A binder for this site on a bacterial PhnB-like domain-containing protein has to satisfy mixed chemistry in a small space. Acidic side chains and exposed backbone need polar partners, an arginine sits right beside them, and a neighbouring patch of aromatic and aliphatic residues offers a surface to bury.

Target sequence: MPELTPFLLFDGNCAEAMQFYRQCLGGELTVVRVADTPMKEQLPQEQHGKVTYAQLRSGDLSFSATDWLHPTRTPKPGNTVALYFTGRGYAELRPVFDELAAGADPDLLDELRDVPFGIYGHLADKFGVHWFFRGEAGN

Starting nanobody (VHH): QLQLVESGGGLVQAGGSMRLSCAASRNIRNRAVGWHRQAPGKQRELVAKISRDSTYYADSVKGRFTISRDNTKNTVYLQMNSLKVEDTAVYYCAAETATGIFSYWGQGTQVTVSS

Predicted starting complex, target first:
Amino acid sequence: MPELTPFLLFDGNCAEAMQFYRQCLGGELTVVRVADTPMKEQLPQEQHGKVTYAQLRSGDLSFSATDWLHPTRTPKPGNTVALYFTGRGYAELRPVFDELAAGADPDLLDELRDVPFGIYGHLADKFGVHWFFRGEAGN
Amino acid sequence: QLQLVESGGGLVQAGGSMRLSCAASRNIRNRAVGWHRQAPGKQRELVAKISRDSTYYADSVKGRFTISRDNTKNTVYLQMNSLKVEDTAVYYCAAETATGIFSYWGQGTQVTVSS
Repeated sequence: MPELTPFLLFDGNCAEAMQFYRQCLGGELTVVRVADTPMKEQLPQEQHGKVTYAQLRSGDLSFSATDWLHPTRTPKPGNTVALYFTGRGYAELRPVFDELAAGADPDLLDELRDVPFGIYGHLADKFGVHWFFRGEAGN
Repeated sequence: QLQLVESGGGLVQAGGSMRLSCAASRNIRNRAVGWHRQAPGKQRELVAKISRDSTYYADSVKGRFTISRDNTKNTVYLQMNSLKVEDTAVYYCAAETATGIFSYWGQGTQVTVSS
């Protein structure tokens, strides 16, 4: 059965970013570096420390990432895709929001708040990844 | 959190002028900021809004009110000229979220226009 999950592209700091997300979300982090795979035989030594694959699993939550090894392109953080974190209320959302907000862009920060459709929040984290938060209204 | 503080309200005679200020605790250059007013017994209404490249004015204030922004001071202004008794209201500064919802509100400043 096919699965669809987020796959984040980094330019050398994938391990740092995924460790930060594990701190924020909890769970089990797997990190595989070029040096730990047969790929090291086909890539220059300076790339052996890069992460070929990382995955964070925390309950039903899962996403993966890489240090993108494209020969001519580098990742550029954009604003058209975001991770959408939903929960029942402030108790589930606030611990995650507050940890992800460490180092977030203050110009883009909307702290968790009540809006007409429920609980809302938004941040661009210190790695440039966008998160929207949604919780159910008490009504 | 982003906080907004209005100032500049008070008593003014009809035909007079007044400038309201809205000081923000953070950079607001990328946010739409609006002035709303609420007269006794009436619903709150948007009277002016400034975005990055555009402004909006309610018909009741066009030509008399001017909204402007000073990004170096994180401040938005409402210049109110040719004031009328019907402009009497509490004026609130508000900023939009990234989704375009006015969700950050100041405490308001009273404007009273006497005849």

All structures here are generated by a model, and the effects on binding are computed from them, not measured. Residues are numbered sequentially along each chain, without an antibody scheme.

In the starting design, which is the first current lead, CDR1 residues R26 and R31 form salt bridges with target E111 and D110, respectively. CDR3 lies across target D110, R113, F117 and Y120. Each mutant carries replacements in the binder and is compared with the current lead.

What does R26->Y do in CDR1?

Prediction: The mutant is predicted to bind worse. Arginine pairs with target E111, whereas the tyrosine mutant cannot be placed reliably. Losing a positive charge beside an acidic loop is a plausible cause.

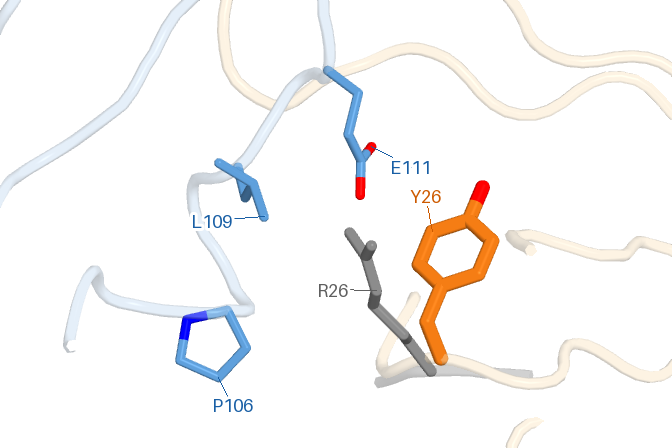
R26->Y is laid onto the earlier pose near target P106, L109 and E111, with the old side chain gray, the new one orange and target residues blue. In every panel, a dashed line is a polar contact in that particular model; the text counts only contacts that most of the models share.

How does A98->N + T99->W fare in CDR3?

Prediction: Predicted binding is stronger, and this mutant becomes the current lead. N98 keeps alanine's backbone hydrogen bond to target D110 and adds hydrogen bonds to D110, H122 and the backbone of L108. Where threonine touches only target Y120, W99 rests against F117 too and bonds to Y120 through its backbone. Elsewhere, binder R29 gains a salt bridge with target D107, and binder I101 shifts from target F117 to V115. An amide that both donates and accepts hydrogen bonds seems suited to this polar spot, but the two replacements cannot be credited separately.

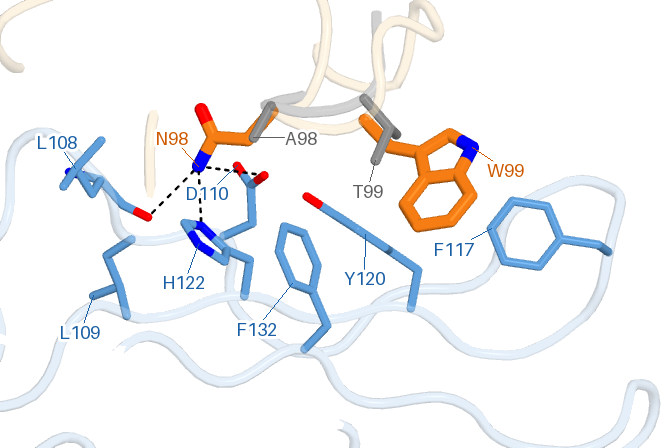
A98->N + T99->W is shown with target L108, D110, F117, Y120 and H122.

What follows from T97->Y, just before that pair?

Prediction: This replacement is predicted to be very harmful. Threonine fits against target D110 and Y120, and tyrosine yields no dependable pose. The space may be too tight for a ring.

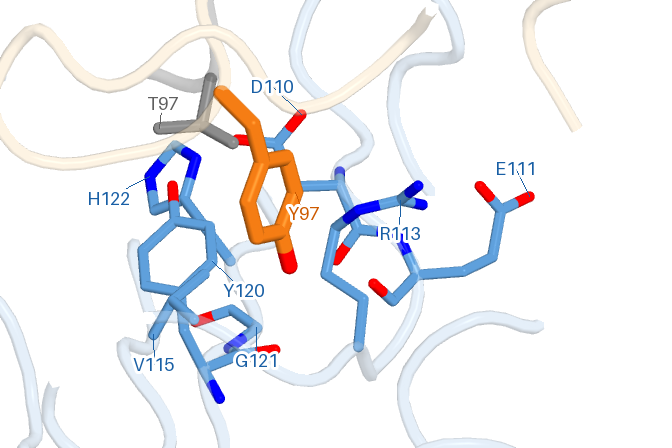
T97->Y is laid onto the earlier pose among target D110, R113, Y120 and H122.

What about Y104->E, at the end of CDR3?

Prediction: Predicted binding is much weaker. Tyrosine hydrogen-bonds to target D110 and lies against R113. The mutant's placement is uncertain, but glutamate removes the ring and probably brings negative charge too near the target's acids.

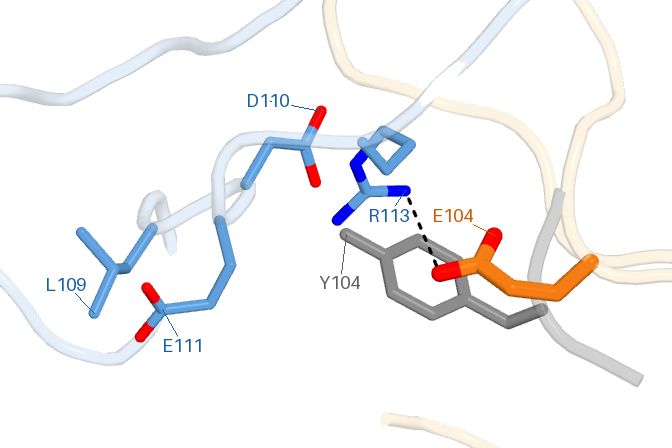
Y104->E appears with target L109, D110, E111 and R113.

How does W99->L in CDR3 compare?

Prediction: The mutant is predicted to bind far better and becomes the current lead, carrying N98 and L99. Leucine still touches target F117 and Y120, although the backbone hydrogen bond to Y120 goes. Binder I101 moves from target V115 to P116, binder Y104 gains a hydrogen bond to target E111, and binder N27 leaves target D107. A smaller hydrophobic side chain may let the loop settle more comfortably, though the contacts alone do not explain so large a gain.

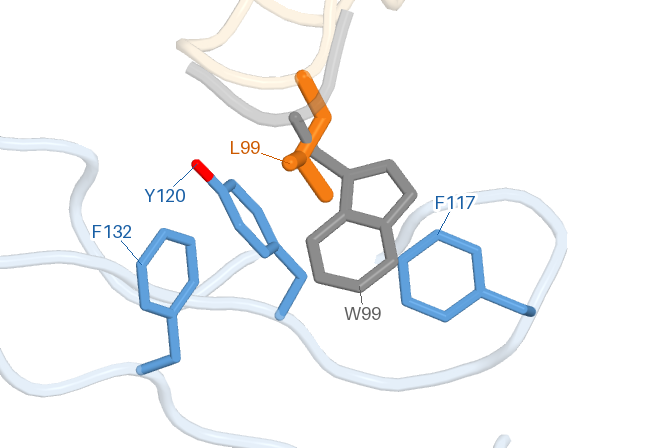
W99->L is shown beside target F117, Y120 and F132.

What is the effect of T97->N + L99->F in the same loop?

Prediction: The pair is predicted to be harmful. N97 keeps threonine's contact with target Y120 but loses D110, while F99 keeps Y120 and trades F117 for F132. Binder S103 also loses a hydrogen bond to target R113. Either larger side chain could be nudging the loop out of place.

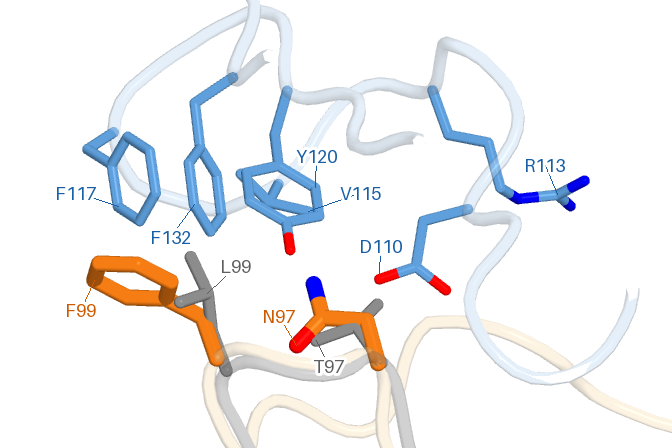
T97->N + L99->F is drawn with target D110, R113, F117, Y120 and F132.

What happens with S103->T in CDR3?

Prediction: Predicted binding is weaker. Serine hydrogen-bonds to target R113 through both backbone and side chain, and threonine keeps only the backbone bond. Its extra methyl group may turn the hydroxyl away.

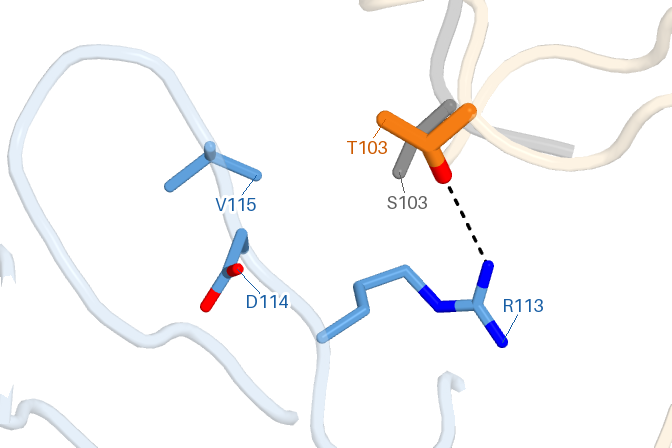
S103->T is shown near target R113, D114 and V115.

How do the adjacent replacements S103->E + Y104->H fare?

Prediction: This mutant is predicted to bind much worse. In the current lead both residues engage target R113, and the tyrosine also bonds to D110 and E111. No trustworthy pose emerges for the mutant, so disruption of that network is only an inference.

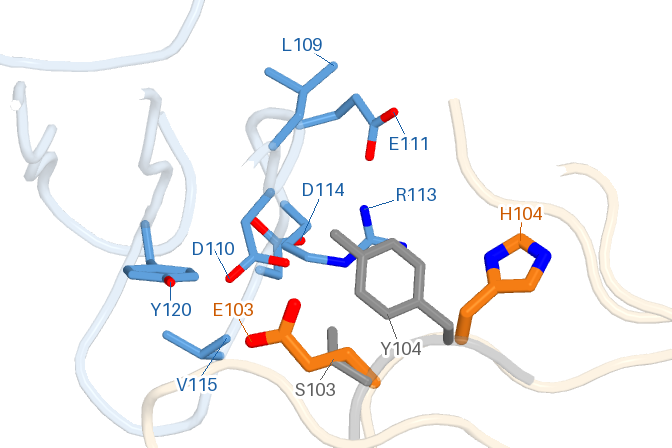
S103->E + Y104->H is laid onto the earlier pose by target D110, E111 and R113.

What does S103->D do?

Prediction: It is predicted to be very harmful. Aspartate exchanges serine's hydrogen bonds to target R113 for a salt bridge. Meanwhile binder T97, I101 and Y104 lose contacts with target D110, P116 and E111, respectively. The charge pair apparently comes at the expense of the fit along CDR3.

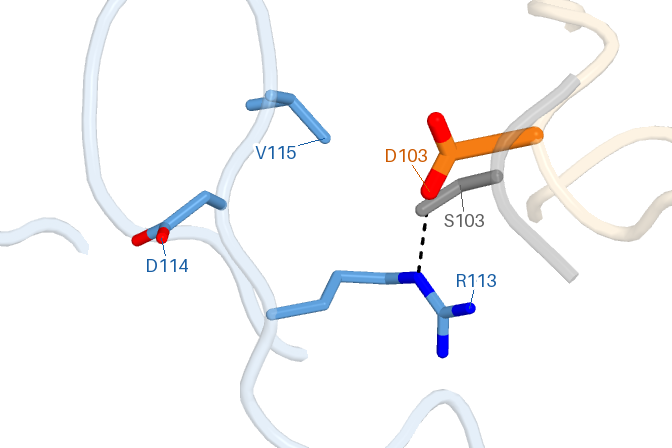
S103->D appears beside target R113, D114 and V115.

And N98->L + S103->D together?

Prediction: Predicted binding is far weaker than for the current lead. L98 touches target L108, L109, D110 and H122 and keeps the backbone bond to D110, but cannot make the amide's hydrogen bonds. D103 holds target R113 only through a backbone bond. Contacts shift elsewhere, with binder T97 and I101 again losing target D110 and P116. Aspartate alone is already costly, so leucine's share is unclear.

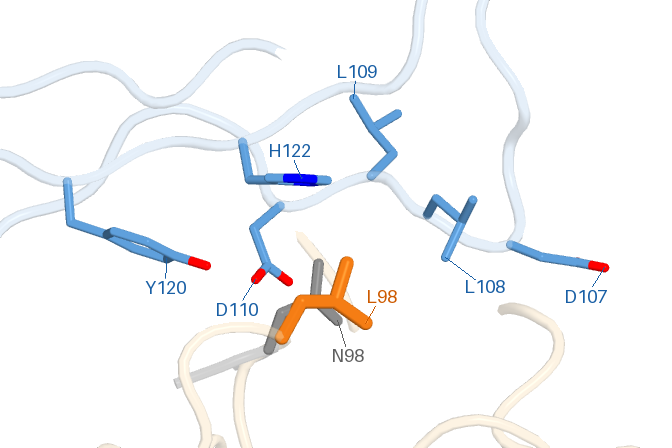
N98->L is shown among target L108, L109, D110 and H122.

How does N98->F + S103->D compare?

Prediction: The mutant is predicted to bind far worse. F98 lies against target L108 and D110 and retains the backbone bond, but gives up H122 and the side-chain hydrogen bonds. D103 forms a salt bridge with target R113, while binder R26, I101 and Y104 lose contacts with target L109, P116 and E111, respectively. A ring at 98 does not appear to rescue the aspartate.

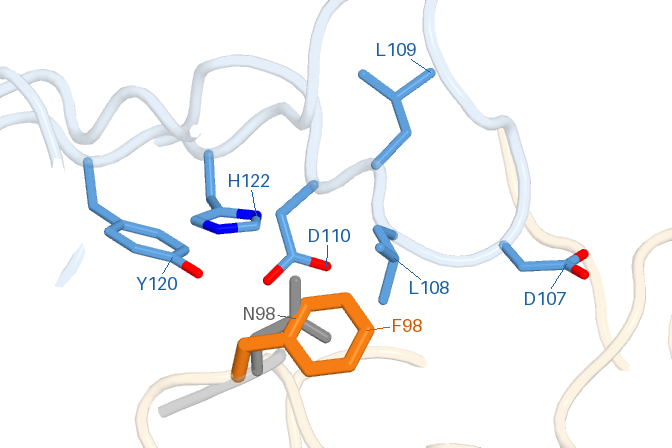
N98->F is drawn with target L108, D110, Y120 and H122.

What comes of R29->H in CDR1?

Prediction: The replacement is predicted to be harmless, with no real gain, and the current lead keeps R29. The salt bridge to target D107 disappears, and histidine finds no lasting partner. That bridge seems to add little, perhaps because water competes for it.

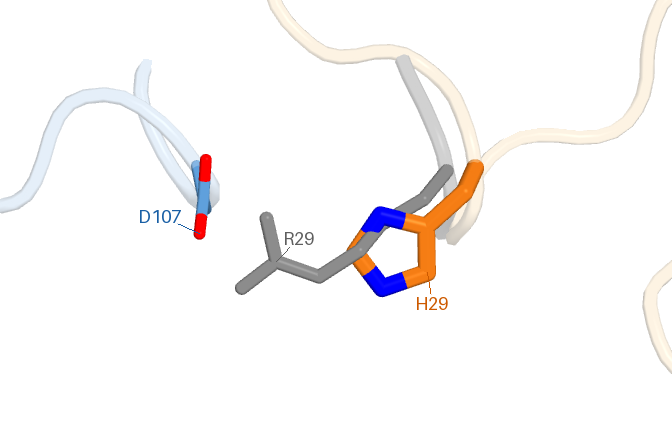
R29->H is shown with target D107.

What does R31->N + S103->V do, across CDR1 and CDR3?

Prediction: Predicted binding is much weaker. R31 pairs with target D110 and bonds to the backbone of L109, while S103 bonds to target R113. The mutant has no reliable pose. Losing arginine's charge and reach, serine's hydroxyl, or both could be responsible.

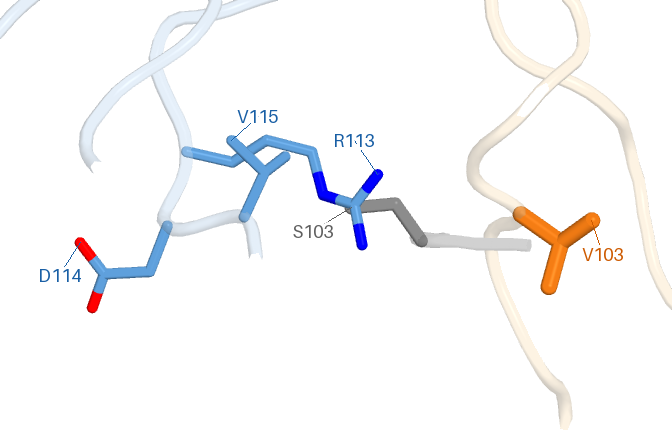
S103->V appears near target R113, D114 and V115.

What about N98->L + Y104->R in CDR3?

Prediction: Together they are predicted to be very harmful. They remove the amide that bonds to target L108, D110 and H122, and the phenol that meets D110, E111 and R113. The new contacts are uncertain because the mutant cannot be placed with confidence, but added positive charge does not seem to compensate.

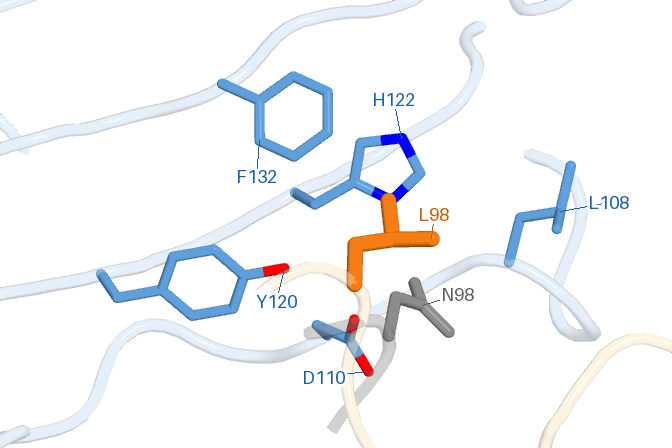
N98->L is shown with target L108, D110, H122 and F132.

How does Y104->D fare?

Prediction: This mutant is predicted to bind much worse. Aspartate makes a salt bridge with target R113 but lacks tyrosine's hydrogen bonds to D110 and E111. Although binder R52 gains a salt bridge with target D107, binder R26 and R31 release the backbone of target L109, and R31 comes close to the like-charged target R113. As with glutamate, an acid seems a poor substitute for a ring that also donates hydrogen bonds.

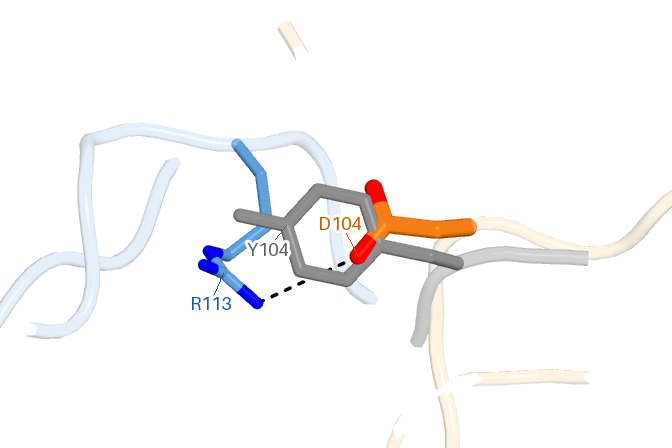
Y104->D is shown by target R113, with the old binder laid onto the new pose.

What is the effect of S103->Q?

Prediction: Predicted binding is far weaker. Glutamine keeps only the backbone bond to target R113. Binder L99 slides from target F117 to F132 and binder T97 loses target D110, while binder N98 and F102 pick up target Y120 and V115. Taken with threonine and aspartate, this suggests that a side chain larger than serine fits poorly here.

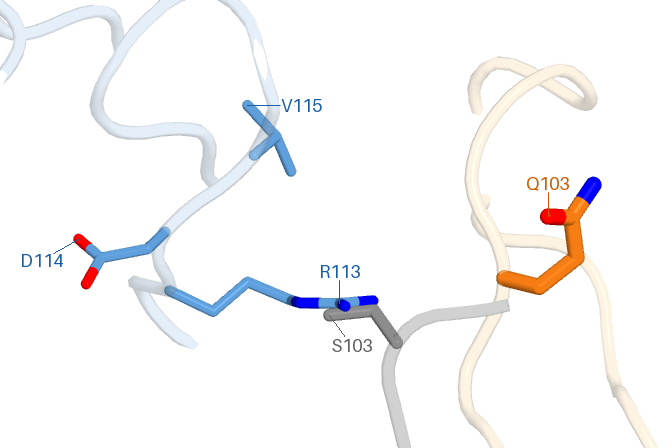
S103->Q is drawn beside target R113, D114 and V115.

What follows from R31->I + I101->N, in CDR1 and CDR3?

Prediction: The pair is predicted to be very harmful, and the binder adopts a different pose. I31 has no stable contact in place of arginine's bonds to target L109 and D110. N101 leaves target P116 and hydrogen-bonds to R113 and Y120. These new bonds apparently do not make up for the original arrangement.

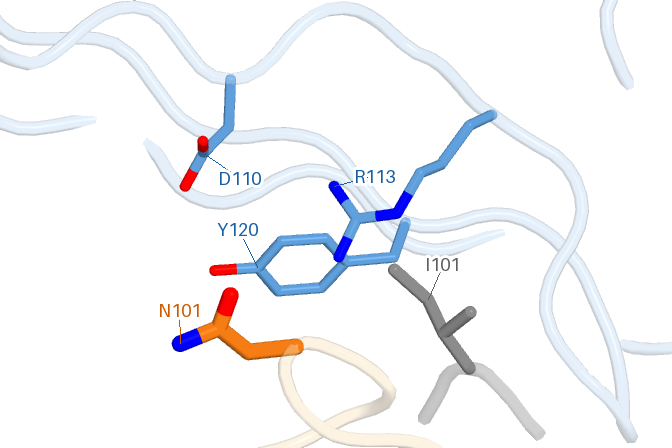
I101->N is shown with target D110, R113 and Y120, with the old binder laid onto the new pose.

How does N30->F + N98->L fare in the same two loops?

Prediction: The mutant is predicted to bind worse. F30 reaches target D107, where asparagine has no regular partner. L98 touches target L108 and D110 and keeps its backbone bond, but loses H122 and the amide's hydrogen bonds. That loss is a likely cause, although neither replacement is tested alone.

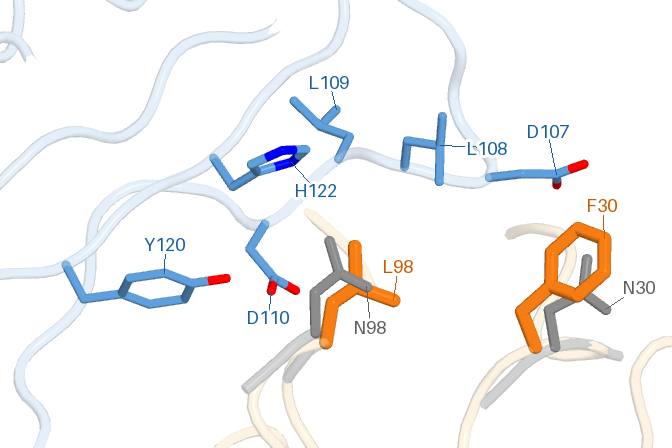
N30->F + N98->L appears with target D107, L108, D110 and H122.

The best design of the series is the starting nanobody with A98->N + T99->L. It is predicted to bind far better than the start, and its interface is modelled with moderate confidence.

Final sequence: QLQLVESGGGLVQAGGSMRLSCAASRNIRNRAVGWHRQAPGKQRELVAKISRDSTYYADSVKGRFTISRDNTKNTVYLQMNSLKVEDTAVYYCAAETNLGIFSYWGQGTQVTVSS

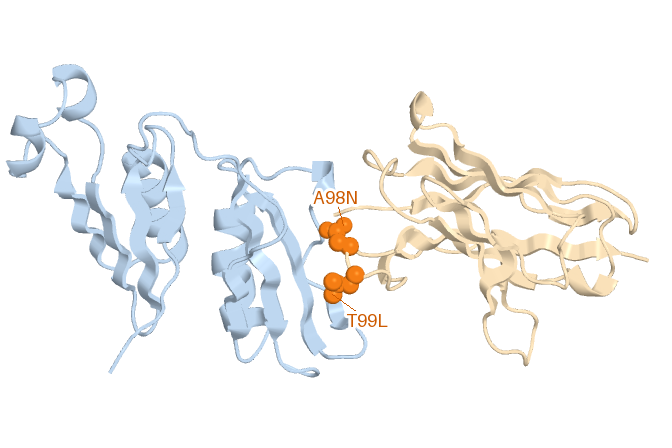
The whole final complex shows the target in pale blue and the binder in pale orange, with the side chains from A98->N + T99->L as orange spheres.

The predictions favor a binder that surrounds the target's acidic loop with positive charge and hydrogen bonds. In CDR1, R26 and R31 serve target E111 and D110, while R29 can give way to histidine. In CDR3, they favor a compact threonine at 97, an amide at 98 for target L108, D110 and H122, and a medium-sized aliphatic side chain at 99 against target F117 and Y120, with binder I101 resting on target P116. A small serine at 103 and a tyrosine at 104 hold target R113, and the tyrosine also links back to the acids.

The predictions argue against a bulky ring at 97, against tryptophan in place of leucine at 99, and against enlarging 103. Hydrophobic residues at 98 also look unfavorable, though they appear only in combinations. Acids at 103 or 104 are best avoided: even when they form a salt bridge with target R113, other contacts are lost and predicted binding is much weaker.